The target is a DUF4279 domain-containing protein from Planococcaceae, or possibly one domain of it. Its binding site combines a face of beta strands with the neighbouring loops.

Target sequence: MEQTSFYTYIKLAGNDDFPLNEVTARLQIEPTEAWRVGDKVRPNSPLERFYTCWLYKIGPVKSLDVDDVLVPLYERFHSKVDSINALKEQYDLSVRIVVVIEIENGEKPALTIAPTFSQFASSMGAEIDIDLYAYAYSEVSHD

The starting binder is a nanobody, numbered sequentially along its chain: QVQLQESGGGLVQAGGSLRLSCAASGNISRFYAMGWYRQAPGKEREFVAAISIGGSARYADSVKGRFTISRDNAKNTVYLQMNSLKPEDTAVYYCASDELGYWGQGTQVTVSS

Modelled complex:
């Protein structure tokens, strides 16, 4: 039976190209995904990235508690806020936090944003964007 | 899955204007950028314009000053205002999301001399 899951990511993005290796060096965190404006989205596609992005993803985690991904994200980045804000100012970047929730079989998670996490996001001017998917119930018997 | 549907194409005289729309079937506010490509007969698809979530826009040199891209995240829609159209702007115009990795089906723009 599929289980409800979460993942989250923090994204530093800029319209213009900016040095991804400098972001990594200043944060001392390797991104889980990164691309530059003009990179092909796929090897055989003419579609190119519209922007440059440094991204760090936590999960996916099978859970009904959003803190299973929010707490690890906070722990990784809370000490990096000043560096992120310096990069943001220097390169005119946006910072976003996205939480993806994949609900299975009607098992709804509790979704609470603790004050500590909301202060963390606010300190970087980062929106918290919640992306919810509710999937159909499994046809496997519930007996 | 998000689907993209372009509209607003048509036949217009040189010097005229058209406004293209791209309706998305889902929330586009999480996408940092959305954009437009075009493909003229016998040519490869080429970049036209992109707009970031914050409203900053990029344009191909061939359309700068004539085209304006905008987005309305509340309506899940991206627009391309095309002014001072030239015959060389004749193409199928595609709305694109680099995060989705897809294009819409396209809308034909034909500029007569």
């Amino acid at each position: 039976m599929e289980q409800t899951s979460f993942y989250t990511y923090i994204k530093l993005a800029g319209n213009d190209d900016f040095p991804l290796n400098e972001v990594t060096a200043r944060l001392q965190i390797e991104p889980t995904e990164a691309w530059r404006v003009g990179d092909k989205v796929r090897p055989n596609s003419p579609l190119e990235r519209f922007y440059t992005c440094w991204l760090y993803k936590i999960g996916p985690v099978k859970s009904l508690d959003v803190d299973d991904v929010l707490v690890p994200l906070y722990e990784r980045f809370h000490s990096k806020v000043d560096s992120i804000n310096a990069l943001k100012e220097q390169y005119d970047l946006s910072v976003r936090i996205v939480v993806v929730i994949e609900i299975e079989n009607g098992e709804k998670p509790a979704l609470t944003i603790a004050p500590t996490f909301s202060q963390f996001a606010s300190s970087m001017g980062a929106e918290i964007d919640i992306d919810l998917y509710a999937y159909a119930y499994s046809e496997v018997s519930h007996d | 899955q998000v689907q993209l549907q372009e509209s607003g194409g048509g036949l217009v005289q040189a010097g005229g204007s058209l406004r293209l729309s791209c309706a998305a079937s889902g929330n586009i506010s999480r996408f940092y950028a959305m954009g437009w490509y075009r493909q003229a007969p016998g040519k490869e698809r080429e970049f036209v314009a992109a707009i970031s979530i914050g409203g900053s826009a990029r344009y191909a040199d061939s359309v700068k000053g004539r085209f304006t891209i905008s987005r309305d995240n509340a309506k899940n829609t991206v627009y391309l205002q095309m002014n001072s159209l030239k015959p060389e702007d004749t193409a199928v115009y595609y709305c694109a999301s680099d995060e989705l990795g897809y294009w819409g089906q396209g809308t034909q723009v034909t500029v007569s001399s």

The target's strands present Lys11, Arg96, Asp129 and Asp131, while its loops supply Asn15 and the stretch from Pro46 to Tyr51. Every structure and binding change here is computed, with none measured.

How does binding shift, if at all, when we change the binder's alanine 96 to glycine? It is predicted to shift downward. Ala96, at the base of CDR3, rests against the target's Phe50, which glycine hardly reaches. The lost methyl group probably filled useful space beside the ring. The starting design remains our reference, the best design so far.

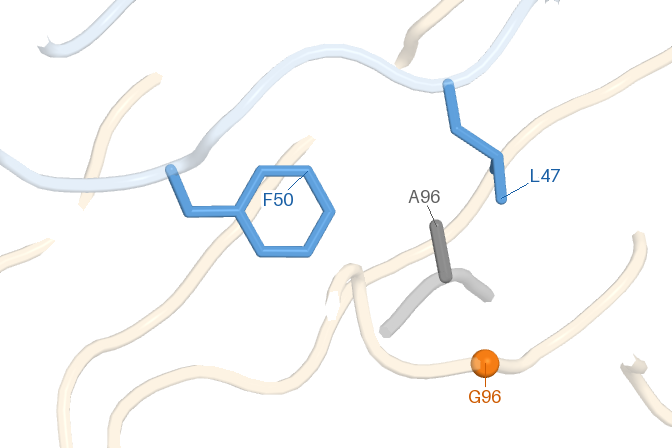
Alanine 96 to glycine near the target's Leu47 and Phe50, with the old side chain gray, the new orange and target residues blue. The close-ups each come from a single predicted structure, whose polar contacts are dashed; the discussion ignores those that don't recur across predictions.

Would arginine 30 to lysine, serine 56 to alanine and glutamate 99 to methionine together leave binding unaffected? No, predicted binding drops sharply. In the reference, Arg30 in CDR1 forms salt bridges with the target's Asp129 and Asp131, Ser56 in CDR2 lies against its Asn15, and Glu99 in CDR3 pairs with its Lys11. Methionine cannot preserve that last pairing, but the variant has no reliable pose, and we cannot single out a swap.

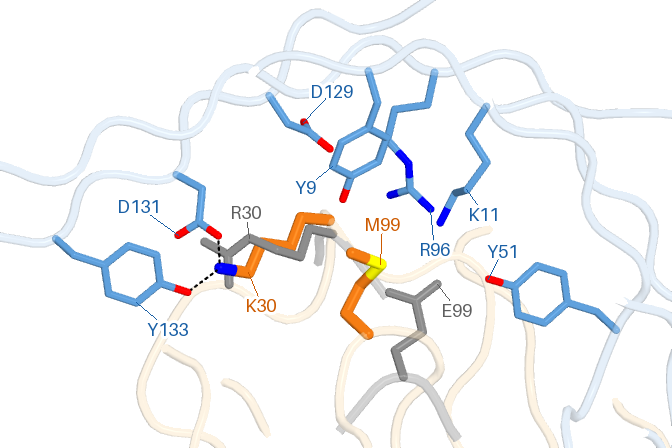
Arginine 30 to lysine and glutamate 99 to methionine, with the target's Lys11, Tyr51, Asp129 and Asp131.

Does a variant with tyrosine 32 to valine, alanine 96 to tryptophan and aspartate 98 to isoleucine gain or lose affinity? It loses a great deal of predicted affinity and cannot be placed with confidence. Tyr32 in CDR1 had covered the target's Ala13, Gly14 and Tyr51, while Asp98 in CDR3 hydrogen-bonded to its Phe50 backbone. Lost coverage, lost polarity or crowding by tryptophan could each contribute.

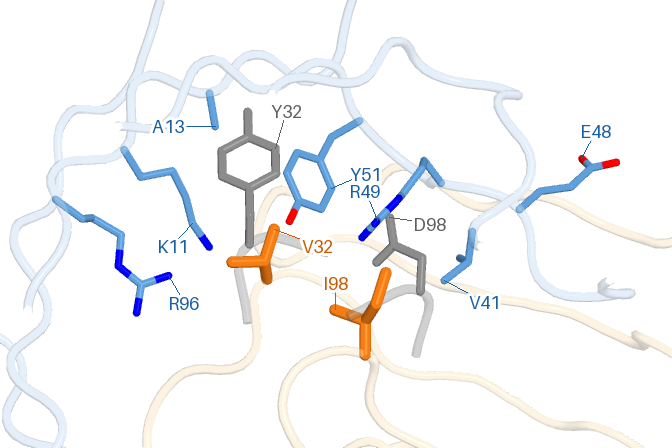
Aspartate 98 to isoleucine and tyrosine 32 to valine, with the target's Ala13, Arg49 and Tyr51.

Is the combination of alanine 33 to serine, alanine 96 to tyrosine and glutamate 99 to valine an affinity gain? No, it greatly reduces modelled affinity, leaving the pose uncertain. Both alanines, in CDR1 and CDR3, had touched the target's Phe50. Tyrosine may be too bulky there, and valine cannot pair with the target's Lys11, but these causes remain entangled.

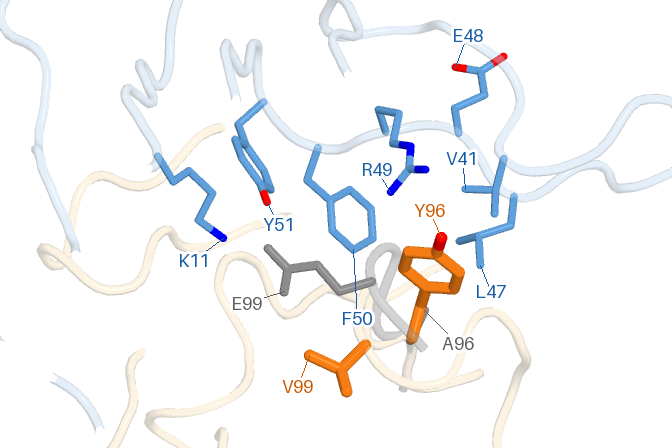
Glutamate 99 to valine and alanine 96 to tyrosine, laid onto the earlier pose beside the target's Lys11, Phe50 and Tyr51.

Does arginine 58 to lysine improve recognition of the target? Yes, predicted recognition improves. Either side chain at this CDR2 position hydrogen-bonds to the target's Phe50 backbone, so the local contact does not explain the gain. Elsewhere, the binder's Ser29 adds a hydrogen bond to the target's Asp129, and Arg30 bonds to its Tyr9 and Lys11, suggesting a better seating of CDR1. This variant becomes the reference.

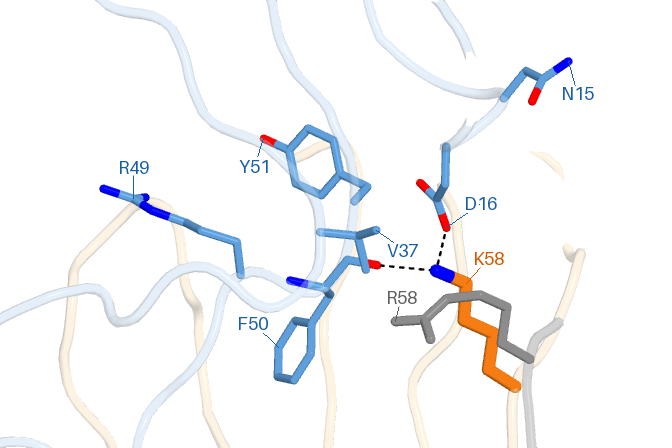
Arginine 58 to lysine, with the target's Asn15, Phe50 and Tyr51.

Which way does binding move with serine 29 to tyrosine, arginine 30 to glutamate and glycine 101 to tyrosine? It moves far downward in the prediction, with no dependable pose. Ser29 had bonded to the target's Arg96 and Asp129, and the backbone of Gly101 in CDR3 to its Arg42. Glutamate would bring negative charge to the target's Asp131, where Arg30 made a salt bridge. Repulsion is plausible, though either tyrosine might also crowd the interface.

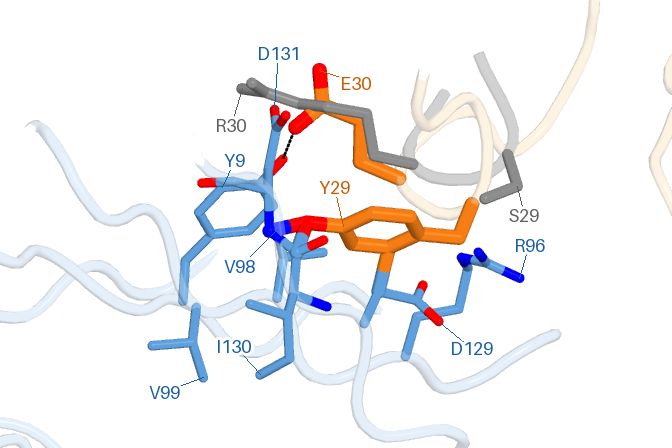
Arginine 30 to glutamate and serine 29 to tyrosine, with the target's Arg96, Asp129 and Asp131.

Is it true that glutamate 99 to phenylalanine leaves binding unaffected? No, computed binding falls steeply, and no convincing pose emerges. Glu99 lies against the target's Trp35, pairs with its Lys11 and hydrogen-bonds to its Tyr51. Phenylalanine offers neither the charge nor the hydrogen bond, and this lone swap suggests that a nonpolar ring cannot compensate.

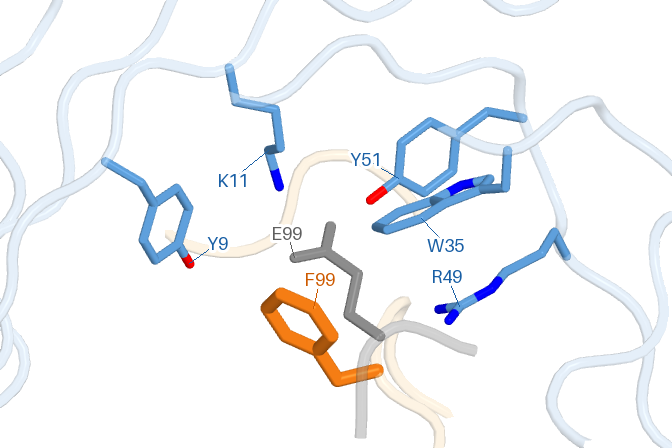
Glutamate 99 to phenylalanine, with the target's Lys11, Trp35 and Tyr51.

Is affinity gained or lost with phenylalanine 31 to leucine, lysine 58 to glycine and aspartate 98 to glycine? Much is lost, according to the model, and the binder's placement becomes unclear. Phe31 in CDR1 only grazed the target's Lys11, but Lys58 and Asp98 both bonded to its Phe50 backbone. Glycines remove those side chains and may loosen the binder, although no swap is isolated.

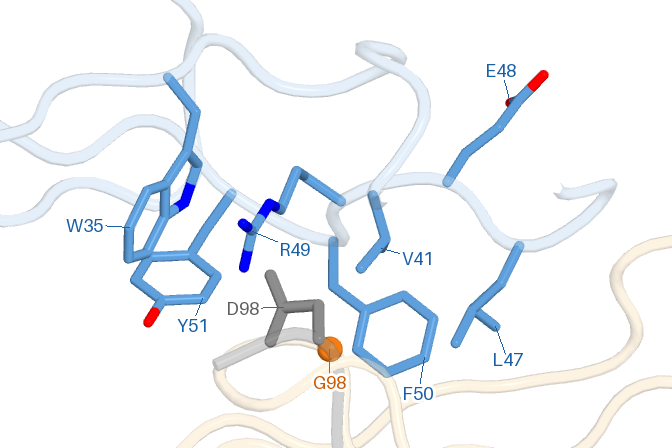
Aspartate 98 to glycine, with the target's Arg49, Phe50 and Tyr51.

Is glutamate 99 to tyrosine a gain-of-affinity swap? No, it reduces predicted affinity severely. Tyrosine still meets the target's Trp35 but gives up the links to its Lys11 and Tyr51. The binder's CDR1 also sheds hydrogen bonds, and Arg30 ends up near the target's like-charged Arg96. New contacts from the binder's Ala96 and Leu100 do not offset this. A hydroxyl on the ring is apparently no substitute for the carboxylate.

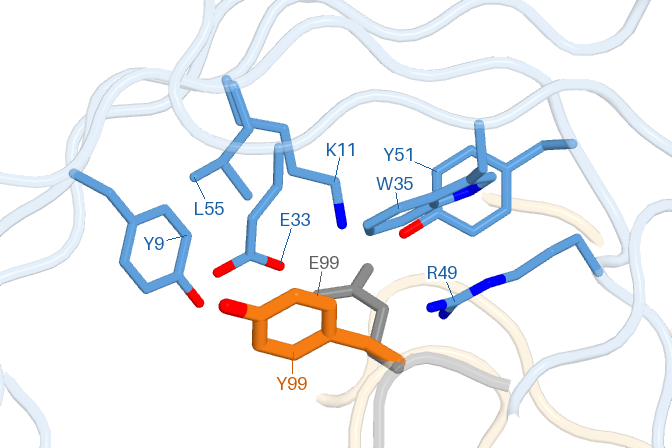
Glutamate 99 to tyrosine, with the target's Lys11, Trp35 and Tyr51.

Does tyrosine 32 to leucine confer better recognition? No, modelled recognition becomes much worse. The tyrosine ring spans the target's Ala13, Gly14, Tyr51 and Ser94, whereas leucine keeps no lasting contact. The binder's nearby Ser29 and Arg30 lose hydrogen bonds too, so the flat ring may help position the whole loop.

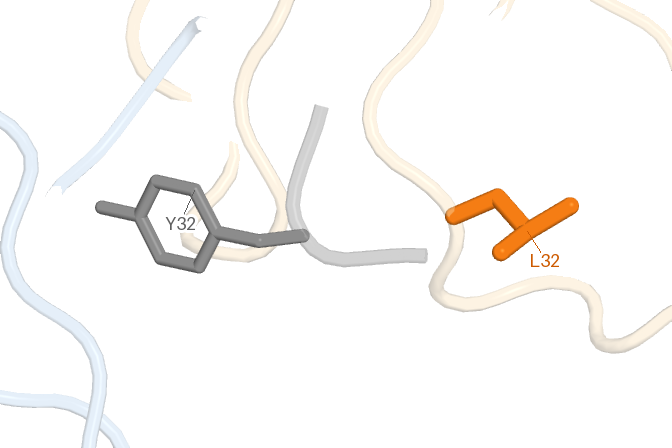
Tyrosine 32 to leucine, with the old binder laid onto the new pose and no target residue close enough to draw.

How does binding shift when tyrosine 32 to leucine comes with serine 97 to glycine and tyrosine 102 to threonine? It shifts strongly downward in the prediction, without a trustworthy pose. Ser97 and Tyr102, both in CDR3, only brushed the target's Leu47. Leucine at 32 was costly alone and could account for this, so we learn little about its companions.

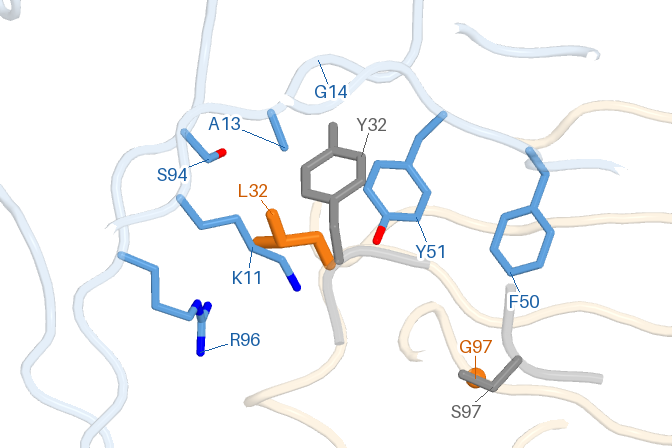
Tyrosine 32 to leucine and serine 97 to glycine, with the target's Ala13, Gly14, Phe50 and Tyr51.

Would tyrosine 32 to phenylalanine leave binding unchanged? No, binding is predicted to rise. Phenylalanine covers the same patch and also lies against the target's Asn15. The binder's Arg30 gains a hydrogen bond to the target's Tyr7, and Ser52 gains one to its Asn15, although Glu99 packs less against its Lys11. Set beside leucine, this suggests that the ring matters and the hydroxyl is dispensable. This variant is now the reference.

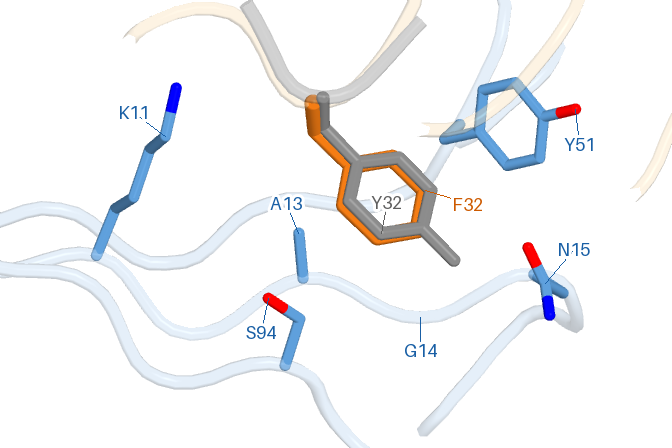
Tyrosine 32 to phenylalanine, with the target's Ala13, Asn15, Tyr51 and Ser94.

Does the variant with alanine 33 to tyrosine, glycine 54 to aspartate and tyrosine 102 to threonine gain or lose affinity? It gains predicted affinity. Tyr33 keeps alanine's contacts with the target's Phe50 and Tyr51 and reaches its Asn15 with a hydrogen bond. Asp54 in CDR2 also bonds to Asn15, where glycine had no stable contact, as does the binder's Ser56. Thr102, like the tyrosine before it, scarcely meets the target's Leu47. Satisfying the asparagine's polar groups may explain the gain, but the credit belongs to the set, which passes whole into the new reference.

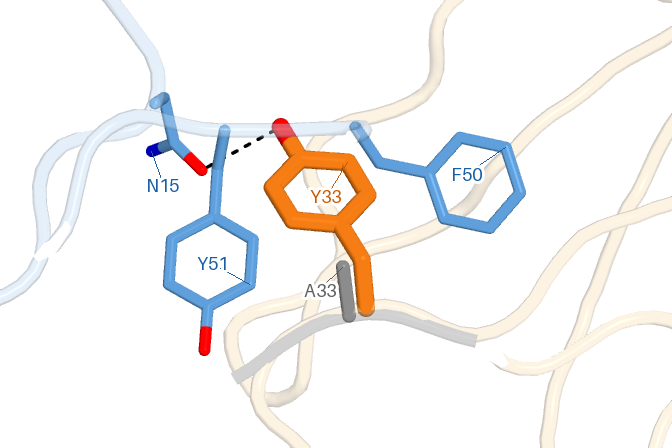
Alanine 33 to tyrosine, with the target's Asn15, Phe50 and Tyr51.

Is alanine 50 to lysine a swap that raises affinity? No, computed affinity is about unchanged. Like alanine, this CDR2 lysine touches the target's Phe50, and it adds a hydrogen bond to that residue's backbone. However, the binder's Lys58 loses its bonds to the target's Phe50 and Asn15, and Ser56 lets go of Asn15. The exchange appears to cancel out, and the reference keeps alanine.

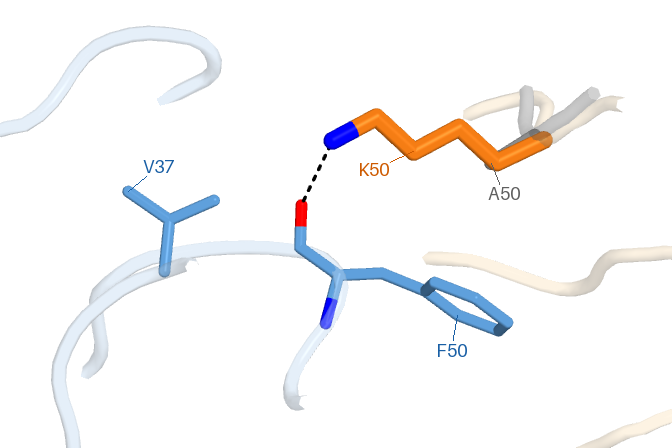
Alanine 50 to lysine, with the target's Val37 and Phe50.

Does aspartate 98 to phenylalanine improve recognition? No, recognition is predicted to worsen. Phenylalanine keeps the backbone bond to the target's Arg49 and packs against its Leu47 and Phe50, but loses the hydrogen bond to Phe50 and the packing on Arg49 and Tyr51. CDR1 also releases the target's Asp129, while new contacts form near the binder's N-terminus. Aspartate probably holds the loop more usefully than a large ring can.

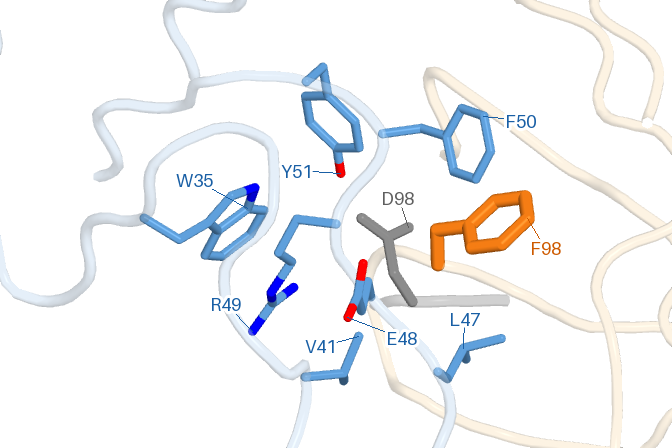
Aspartate 98 to phenylalanine, with the target's Leu47, Arg49, Phe50 and Tyr51.

How does binding respond to glycine 35 to aspartate? Modelled binding shifts far downward, and the pose is unresolved. Gly35, at the end of CDR1, lies just within reach of the target's Phe50. Aspartate would plausibly push bulk and charge into the space around that hydrophobic ring.

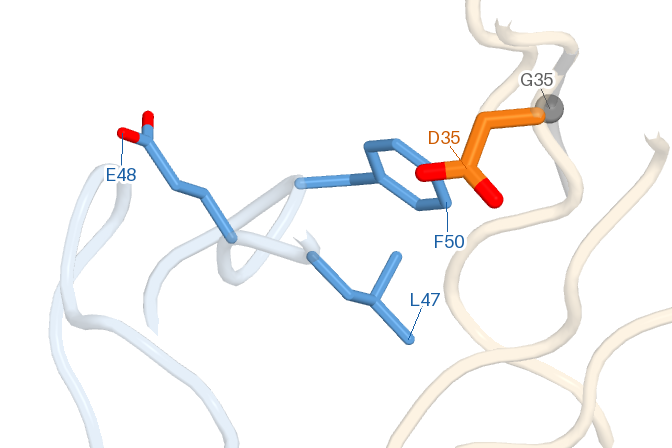
Glycine 35 to aspartate, laid onto the earlier pose beside the target's Leu47, Glu48 and Phe50.

The best design overall carries tyrosine 32 to phenylalanine, alanine 33 to tyrosine, glycine 54 to aspartate, arginine 58 to lysine and tyrosine 102 to threonine. It is predicted to bind far better than the start, with a confidently modelled interface.

Its sequence is: QVQLQESGGGLVQAGGSLRLSCAASGNISRFFYMGWYRQAPGKEREFVAAISIDGSAKYADSVKGRFTISRDNAKNTVYLQMNSLKPEDTAVYYCASDELGTWGQGTQVTVSS

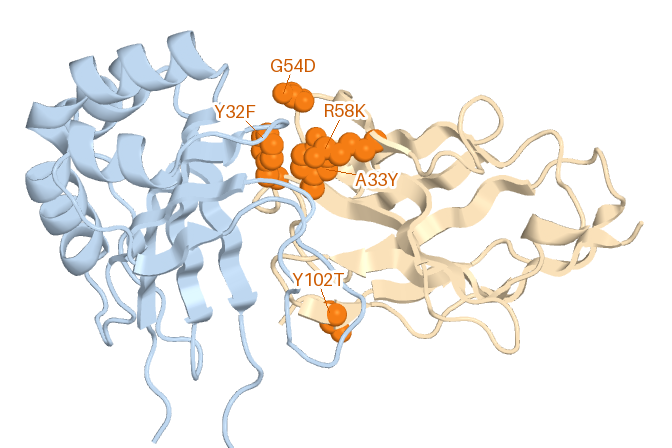
The whole final complex, with the target pale blue, the binder pale orange and side chains that differ from the start as orange spheres.

What, then, does this target want from a binder? Around its Leu47 and Phe50, the predictions favor an aromatic surround from the binder's Tyr33, Tyr37, Phe47 and Trp103, with small residues at 35 and 96. They favor a phenylalanine ring at binder position 32, and polar partners for the target's Asn15 at 33, 52, 54 and 56. Asp98 and Lys58 suit the target's Phe50 backbone, and Glu99 suits its Lys11 and Tyr51. Arg30 complements the target's acidic strand, though it was never changed alone. The predictions argue against aromatic replacements for the acids at 98 and 99, leucine at 32, aspartate at 35, and removing the methyl group at 96.